The starting design is an antibody Fv that sits against a largely helical surface of LYR motif-containing protein 9. All the structures and effects we'll see are computed, by predicting each complex and assessing its interface, and none is measured.

Target sequence: MGLSANGLRDSITTGRQLYKYLLRACKCLPSGASQHYRHSIKQSFKQHINETNPERIKEIIERSLEDADWVLKKYK

Starting design: VH: QVQLVQSGAEVKKPGASVKVSCKAFGYTFTDFYMHWVRQAPGQGLEWVGWIYPDSGETRYAQKFQGRVTMTRDTSISTAYMELSRLRSDDTAVYYCARDLDLDVDDGGSWGQGTMVTVSS VL: DIQMTQSPSSVSASVGDRVTIACQASQYTLFILNWYQQRPGKAPQLLIYKANNLASGVPSRFSGSGSGTDFTLTINSLQPEDFATYYCQQDSNGRLTFGGGTKLEIK

Predicted structure:
Amino acid sequence: MGLSANGLRDSITTGRQLYKYLLRACKCLPSGASQHYRHSIKQSFKQHINETNPERIKEIIERSLEDADWVLKKYK
Amino acid sequence: QVQLVQSGAEVKKPGASVKVSCKAFGYTFTDFYMHWVRQAPGQGLEWVGWIYPDSGETRYAQKFQGRVTMTRDTSISTAYMELSRLRSDDTAVYYCARDLDLDVDDGGSWGQGTMVTVSS
Amino acid sequence: DIQMTQSPSSVSASVGDRVTIACQASQYTLFILNWYQQRPGKAPQLLIYKANNLASGVPSRFSGSGSGTDFTLTINSLQPEDFATYYCQQDSNGRLTFGGGTKLEIK
């Protein structure tokens, strides 16, 4: 058994954990939305993969998770 | 085929309220978020908020919190936006606009706009 | 919240010209970037959705490109009907934000 959606979401502390979580969440979306957000997530990963500042990493994670929550709510 | 038809122009005094309606045609009203966007004369577009007609849930831009109320009547496929405590800088054209859905291949739709003029 | 910076604020151009309009988001998020055209006295109309997809009925002289935070709208071979105001628009975290607009005027 995995963590609940909120528990798994709250355990994310690294960029790799974030992007793995986001790509899995896309499987819950309808096909058109899933395709769009999967592309967006991969582009975001490329832009941020070398970020080393801990506060920037935390901010990126928090903002991305908030956007994902909204997207999942919109397409639920 | 999607069409949004709005109520007519309004002239109001400062301190009054206005309620604008937006009737939807050509799609399932409860399936799409409905946005309200305004445009002051000679100015750009400003998002006011949205309502989800199925649940009645709303979200408002911070600027309008406490002054705007969005409602709907699903039996007549109509959304409403009410703005209270009007002031002169609320003078604008108010649009309803159906949200885009990435799994529905249409361009969305905007109403024709409702001019609200607030003057002494 | 995300700010959308649109440039230029106005452009003077001739029929047949190529025009490029830029839109920059203040930060990258998981959002949809759209472009709208607004002719004087009319409601905005969707021109481009998801950065580079033409809305139904939009001529092929219009194109969109970009990703991340930097997006462009290009109009090839301007026609008289293209003199209008153009807005970029994004939806992030359930909130819409519009660019300040670019007024395209005949030279």

Antibody residues carry the label HC or LC, for heavy or light chain, and unlabelled residues belong to the target. Numbering runs sequentially along each chain.

On the heavy side, HC Y33 and HC W50 lie against target W70, while HC E57 forms a salt bridge with K73 and HC D99 with K74. Further along CDR-H3, HC L102 and HC D103 reach the patch around G32, A33 and H36. On the light side, CDR-L1 puts LC Q27 against R63, LC Y28 against S44, and LC L30 among L22, S40 and I41. CDR-L3 hydrogen bonds to D67.

We compare each mutant with the parent sequence, meaning the best design at that point.

## HC position 50

We begin in CDR-H2 with W to F at position 50, and predicted affinity stays about level. The smaller ring only grazes W70, and HC Y33 loses its packing there too. The complex seems to tolerate looser contact, but with nothing gained we keep tryptophan.

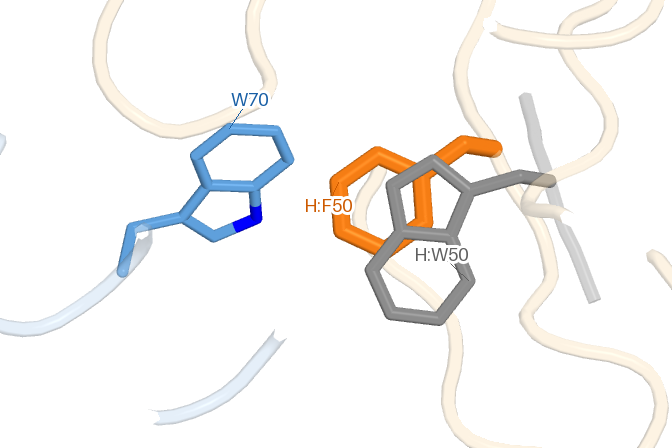
W to F at HC position 50 beside target W70, with the old side chain gray, the new one orange and the target blue. The close-ups each come from a single predicted structure, whose polar contacts are dashed; only those that persist from model to model count as bonds in the text.

## LC position 32

Next comes I to Y at position 32 in CDR-L1, which is expected to hurt. Isoleucine rests against H36 and Y37, whereas the mutant cannot be placed reliably on the target. The ring may be too bulky for that spot, and isoleucine stays.

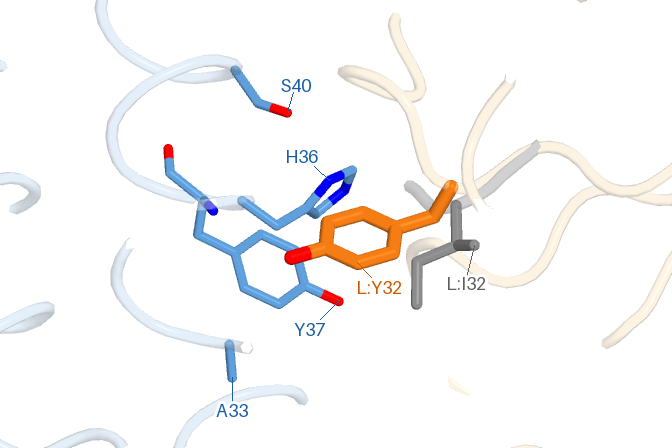
I to Y at LC position 32, overlaid on the parent's pose, with target A33, H36, Y37 and S40.

## LC position 94

With G to D at position 94 in CDR-L3, predicted affinity falls. Glycine only brushes W70, and with aspartate the binding arrangement becomes uncertain. The loop may need glycine's small size or backbone freedom, and we retain it.

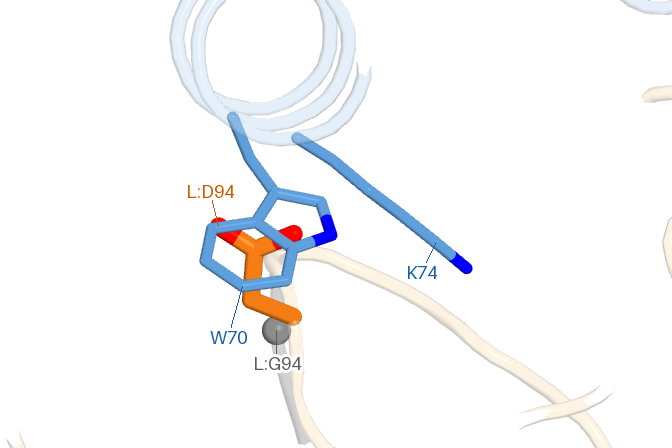
G to D at LC position 94, overlaid on the parent's pose, with target W70 and K74.

## HC position 59

Changing R to L at position 59 in CDR-H2 is expected to make little difference. Arginine holds a positive charge close to that of K73, while leucine has no consistent contact. Any repulsion relieved is apparently minor, so the parent sequence stands.

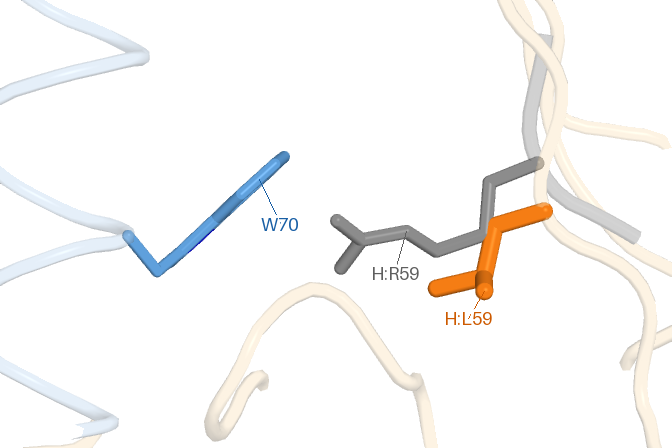
R to L at HC position 59, shown with target W70.

## LC position 27

In CDR-L1, Q to G at position 27 leaves predicted affinity much the same. Glutamine lies along R63 and hydrogen bonds to it, whereas glycine hardly reaches it. Elsewhere, LC S67 meets Q43 and HC L102 loses its backbone hydrogen bond to Y75. These changes may offset one another, and the replacement isn't kept.

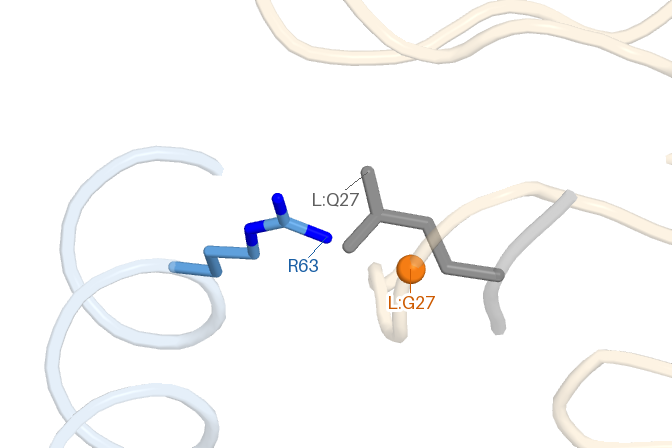
Q to G at LC position 27, beside target R63.

## LC positions 93 and 94

Now take two CDR-L3 replacements, N to S at position 93 and G to R at position 94. Together they are expected to reduce affinity. In the parent sequence, the LC N93 backbone hydrogen bonds to D67, but the mutant gives no dependable structure to compare. Losing glycine is a plausible cause, though we can't separate the two. Neither is kept.

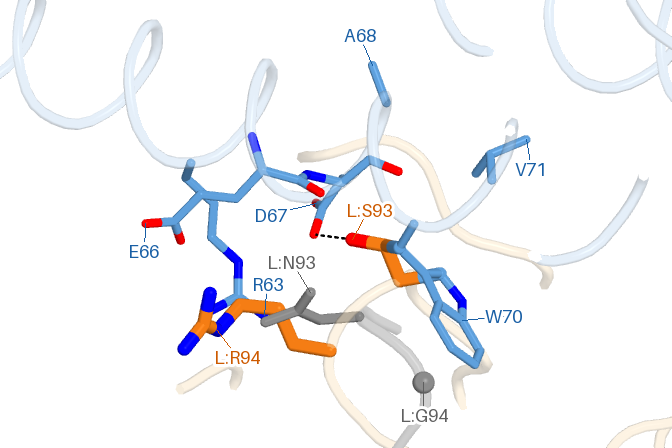
N to S at LC position 93 and G to R at LC position 94, with target R63, D67, W70 and V71.

## LC positions 50 and 94

This mutant pairs K to Q at position 50 with G to T at position 94, and predicted affinity drops. LC K50, in CDR-L2, normally leans on H36, and the mutant's contacts are uncertain. Glycine is again a suspect, but the lysine could matter too. Both original residues stay.

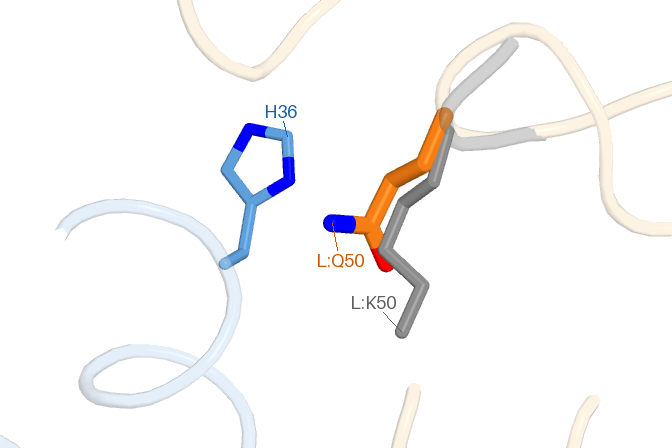
K to Q at LC position 50, overlaid on the parent's pose, with target H36.

## LC position 93

What about N to Y at position 93? Predicted affinity holds steady. The backbone hydrogen bond to D67 gives way to packing against Y37, D67 and V71. That looks like an even trade, and we keep asparagine.

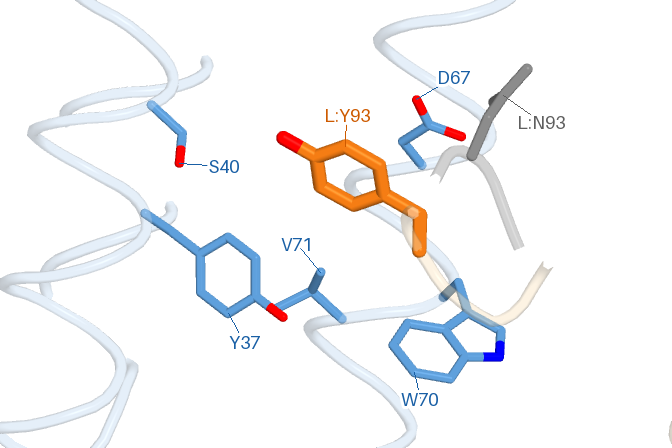
N to Y at LC position 93, with the parent overlaid on the mutant's pose near target Y37, D67, W70 and V71.

## HC position 102 and LC position 27

Here we combine L to P at HC position 102 with Q to K at LC position 27, and predicted affinity rises. In CDR-H3, proline keeps leucine's contact with H36 but gives up A33 and the backbone hydrogen bond to Y75. Lysine still lies along R63, without glutamine's hydrogen bond.

Next to it, LC Y28 trades its bond to the S40 backbone and its packing on S44 for a hydrogen bond to S44, a backbone bond to E59 and contact with I60. LC L30 leaves S40. Proline may stiffen its loop, or CDR-L1 may sit better, but neither replacement can take the credit alone. Both enter the parent sequence.

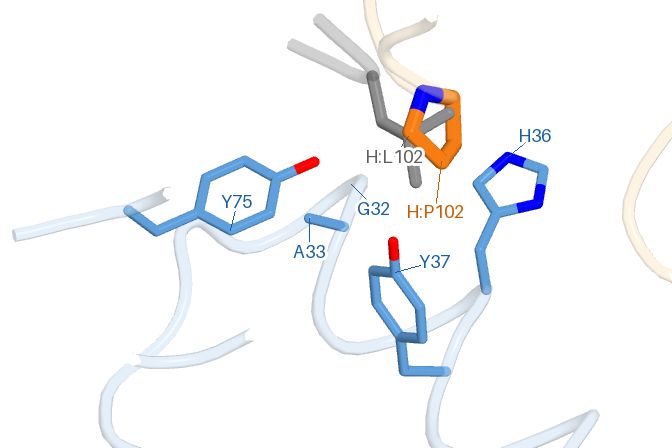
L to P at HC position 102, with target G32, A33, H36, Y37 and Y75.

## LC positions 30 and 94

Making L to M at position 30 along with G to S at position 94 is expected to hurt badly. LC L30 now nestles against L22, S64 and D67, with a backbone hydrogen bond to D67. The mutant has no trustworthy placement, so contacts can't tell us which replacement is responsible. We keep neither.

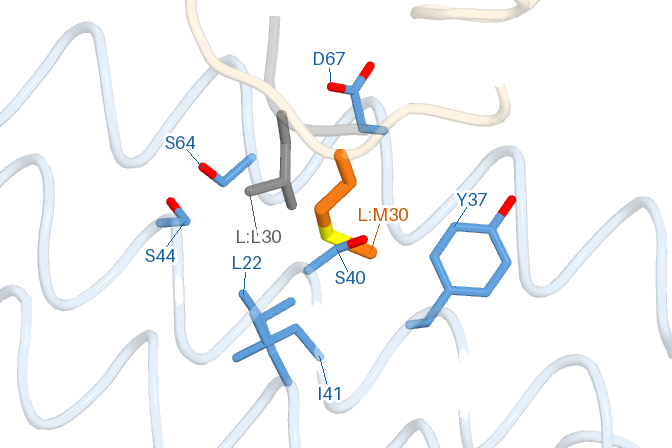
L to M at LC position 30, with target residues including L22, S64 and D67.

## LC position 30

On its own, L to P at position 30 is expected to reduce affinity. The mutant's position on the target is again unclear. Proline lacks both leucine's reach and a backbone NH, so it could disturb the packing on L22 and the bond to D67. Leucine stays.

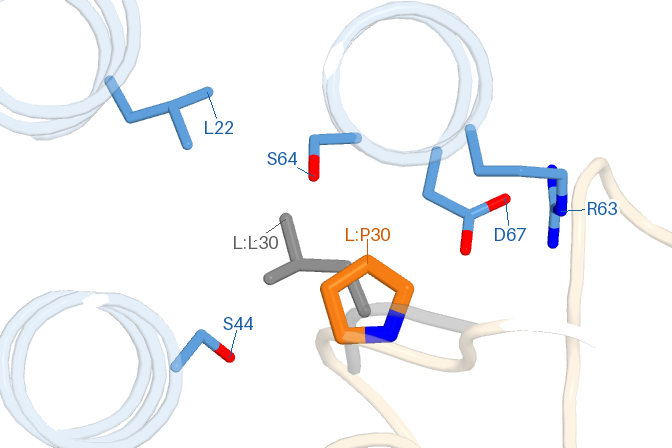
L to P at LC position 30, with target L22, S44, R63, S64 and D67.

## LC position 28

Predicted affinity falls with Y to M at position 28. Tyrosine hydrogen bonds to S44, lies against H48, E59, I60 and R63, and makes backbone bonds to E59 and R63. Methionine simply rests on S44, Q47 and H48.

The neighbours shift too. LC K27 loses R63 and LC F31 loses Y37 and A68, while LC I2 gains R63, LC I32 gains Y37, and LC S92 bonds to D67. A rigid ring may hold CDR-L1 in place better than a flexible chain, and we retain tyrosine.

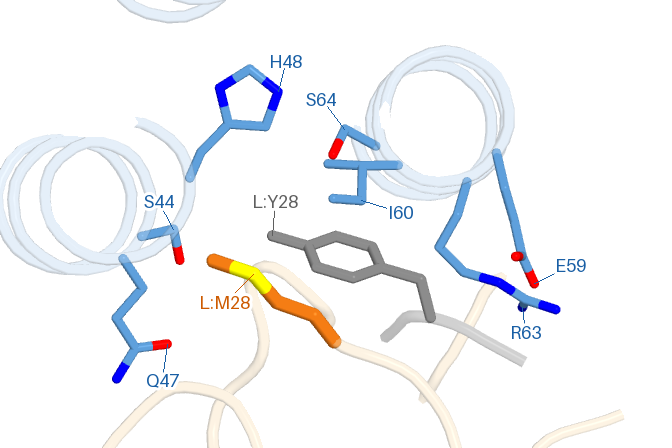
Y to M at LC position 28, with target S44, Q47, H48, E59, I60 and R63.

## HC position 103

Back in CDR-H3, D to T at position 103 is expected to enhance affinity. Aspartate hydrogen bonds to the backbone of G32 and A33, whereas threonine packs against them. HC P102 also gains Y37, and HC R59 no longer sits close to K73. An uncharged side chain may be easier to bury here, since it sheds water more readily. We carry threonine forward.

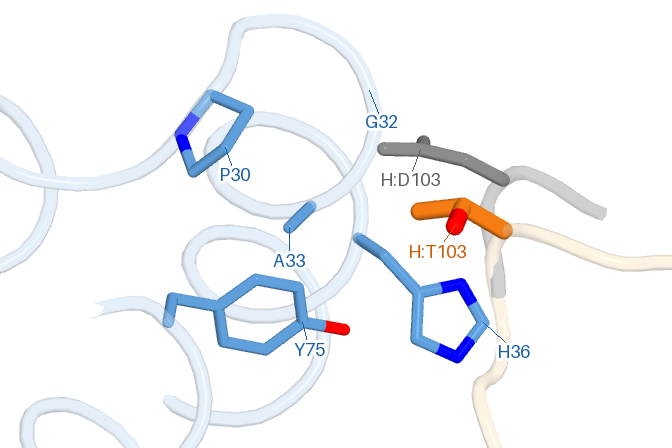
D to T at HC position 103, with target P30, G32, A33, H36 and Y75.

## LC position 28 again

With Y to E at position 28, predicted affinity falls sharply. Glutamate makes a hydrogen bond to H48 and a salt bridge with R56, but tyrosine's packing and its bonds to S44, E59 and R63 disappear. LC L30 also stops packing against D67. A charge pair seems a poor substitute for that fit, so tyrosine remains.

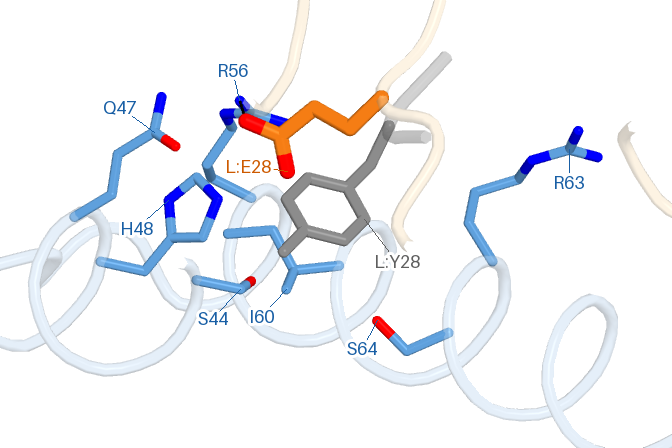
Y to E at LC position 28, with target S44, H48, R56, I60 and R63.

## LC position 29

One step along CDR-L1, T to I at position 29 is expected to help. Both residues only skim R63 and D67, so the contacts don't explain the gain. The more hydrophobic side chain might support the loop's own shape. Isoleucine joins the parent sequence.

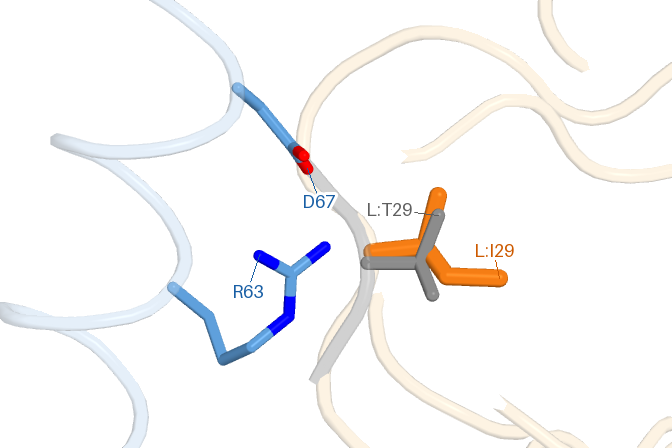
T to I at LC position 29, with target R63 and D67.

## LC position 30 again

The replacement L to F at position 30 is expected to reduce affinity greatly. Phenylalanine keeps leucine's contacts and adds I41 and S44, while LC Y28 switches its hydrogen bond from S44 to H48. Perhaps the ring crowds the site and displaces its neighbour, so touching more of the target need not mean fitting better. We keep leucine.

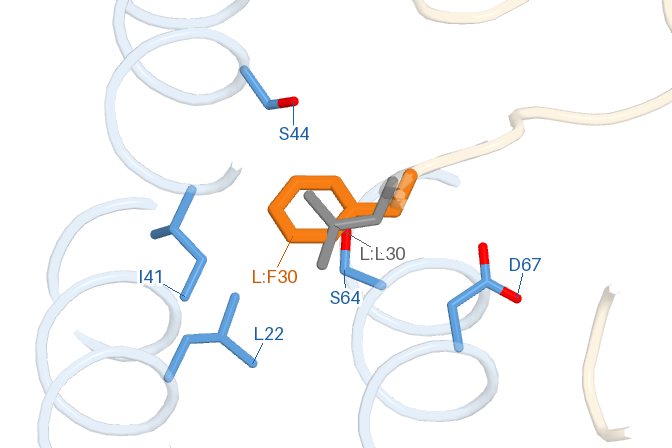
L to F at LC position 30, with target L22, I41, S44, S64 and D67.

## HC position 101 and LC position 28

Combining D to F at HC position 101 with Y to F at LC position 28 leaves predicted affinity essentially unchanged. HC F101 loses aspartate's hydrogen bond to Y75 but lies against Y37, K74 and Y75. LC F28 loses the bond to S44, meets H48, and preserves the backbone bonds and the packing on I60 and R63.

Elsewhere, HC P102 moves from Y37 to Y75, HC T103 loses A33, HC R59 approaches K73 again, and LC S67 bonds to H48. The ring at LC position 28 may matter more than its hydroxyl, though the two replacements could be cancelling out. Neither is adopted.

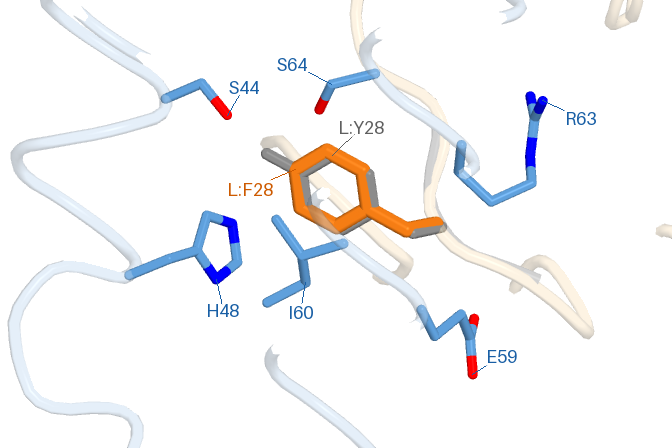
Y to F at LC position 28, with target S44, H48, E59, I60, R63 and S64.

## LC position 27 again

With K to A at position 27, predicted affinity goes down. Lysine lies along R63, while alanine only grazes E59 and R63. Across the interface, HC D101 also loses its hydrogen bond and packing with Y75. Because glycine was tolerated here in the starting design, the value of a long side chain may depend on the surrounding replacements. Lysine stays.

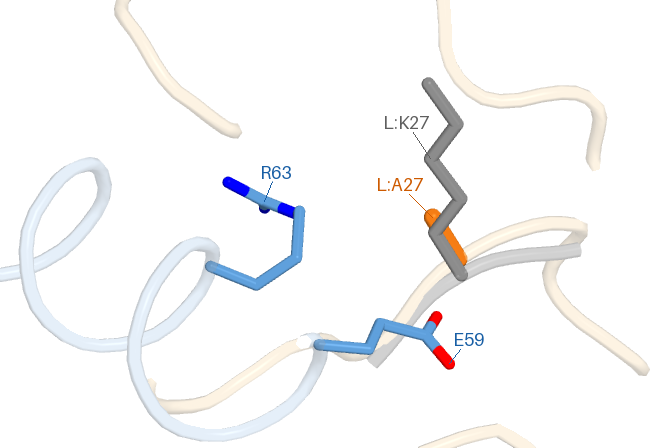
K to A at LC position 27, with target E59 and R63.

## What this target wants

The best design overall carries L to P at HC position 102, D to T at HC position 103, Q to K at LC position 27 and T to I at LC position 29. Its predicted affinity is far above that of the start, and its interface is modelled with confidence.

Final design: VH: QVQLVQSGAEVKKPGASVKVSCKAFGYTFTDFYMHWVRQAPGQGLEWVGWIYPDSGETRYAQKFQGRVTMTRDTSISTAYMELSRLRSDDTAVYYCARDLDPTVDDGGSWGQGTMVTVSS VL: DIQMTQSPSSVSASVGDRVTIACQASKYILFILNWYQQRPGKAPQLLIYKANNLASGVPSRFSGSGSGTDFTLTINSLQPEDFATYYCQQDSNGRLTFGGGTKLEIK

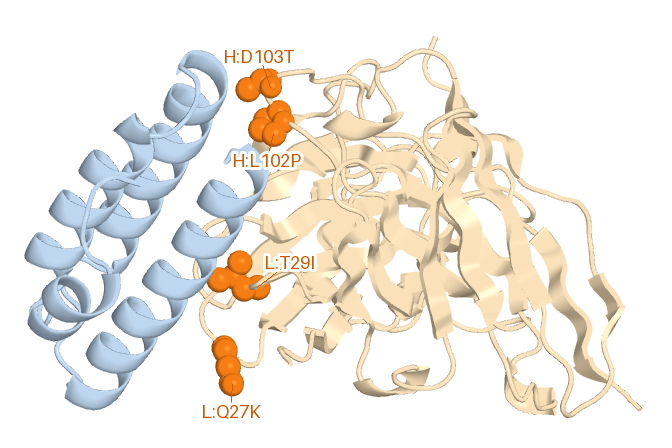
The whole final complex, with the target pale blue, the binder pale orange and the side chains that differ from the start as orange spheres.

On the light side, the predictions favor a closely fitted CDR-L1. That means an aromatic ring at LC position 28 against I60 and R63, and leucine at LC position 30 against L22, S64 and D67, both with their backbone hydrogen bonds intact. Alongside them, they favor lysine at LC position 27 and isoleucine at LC position 29. LC F31, never varied here, spreads its ring over a patch that includes Y37, I41 and V71.

On the heavy side, they favor a compact, uncharged CDR-H3 tip, with threonine against G32 and A33 and proline against H36 and Y37, although proline was tested only in a pair. Aromatic HC Y33 and HC W50 cover W70, with phenylalanine tolerated at the latter. Acidic HC E57 and HC D99 pair with K73 and K74, and HC D101 bonds to Y75.

The predictions argue against methionine or glutamate at LC position 28, proline or phenylalanine at LC position 30, and tyrosine at LC position 32. They also favor leaving LC G94 alone, since every mutant that replaces it is expected to bind less well.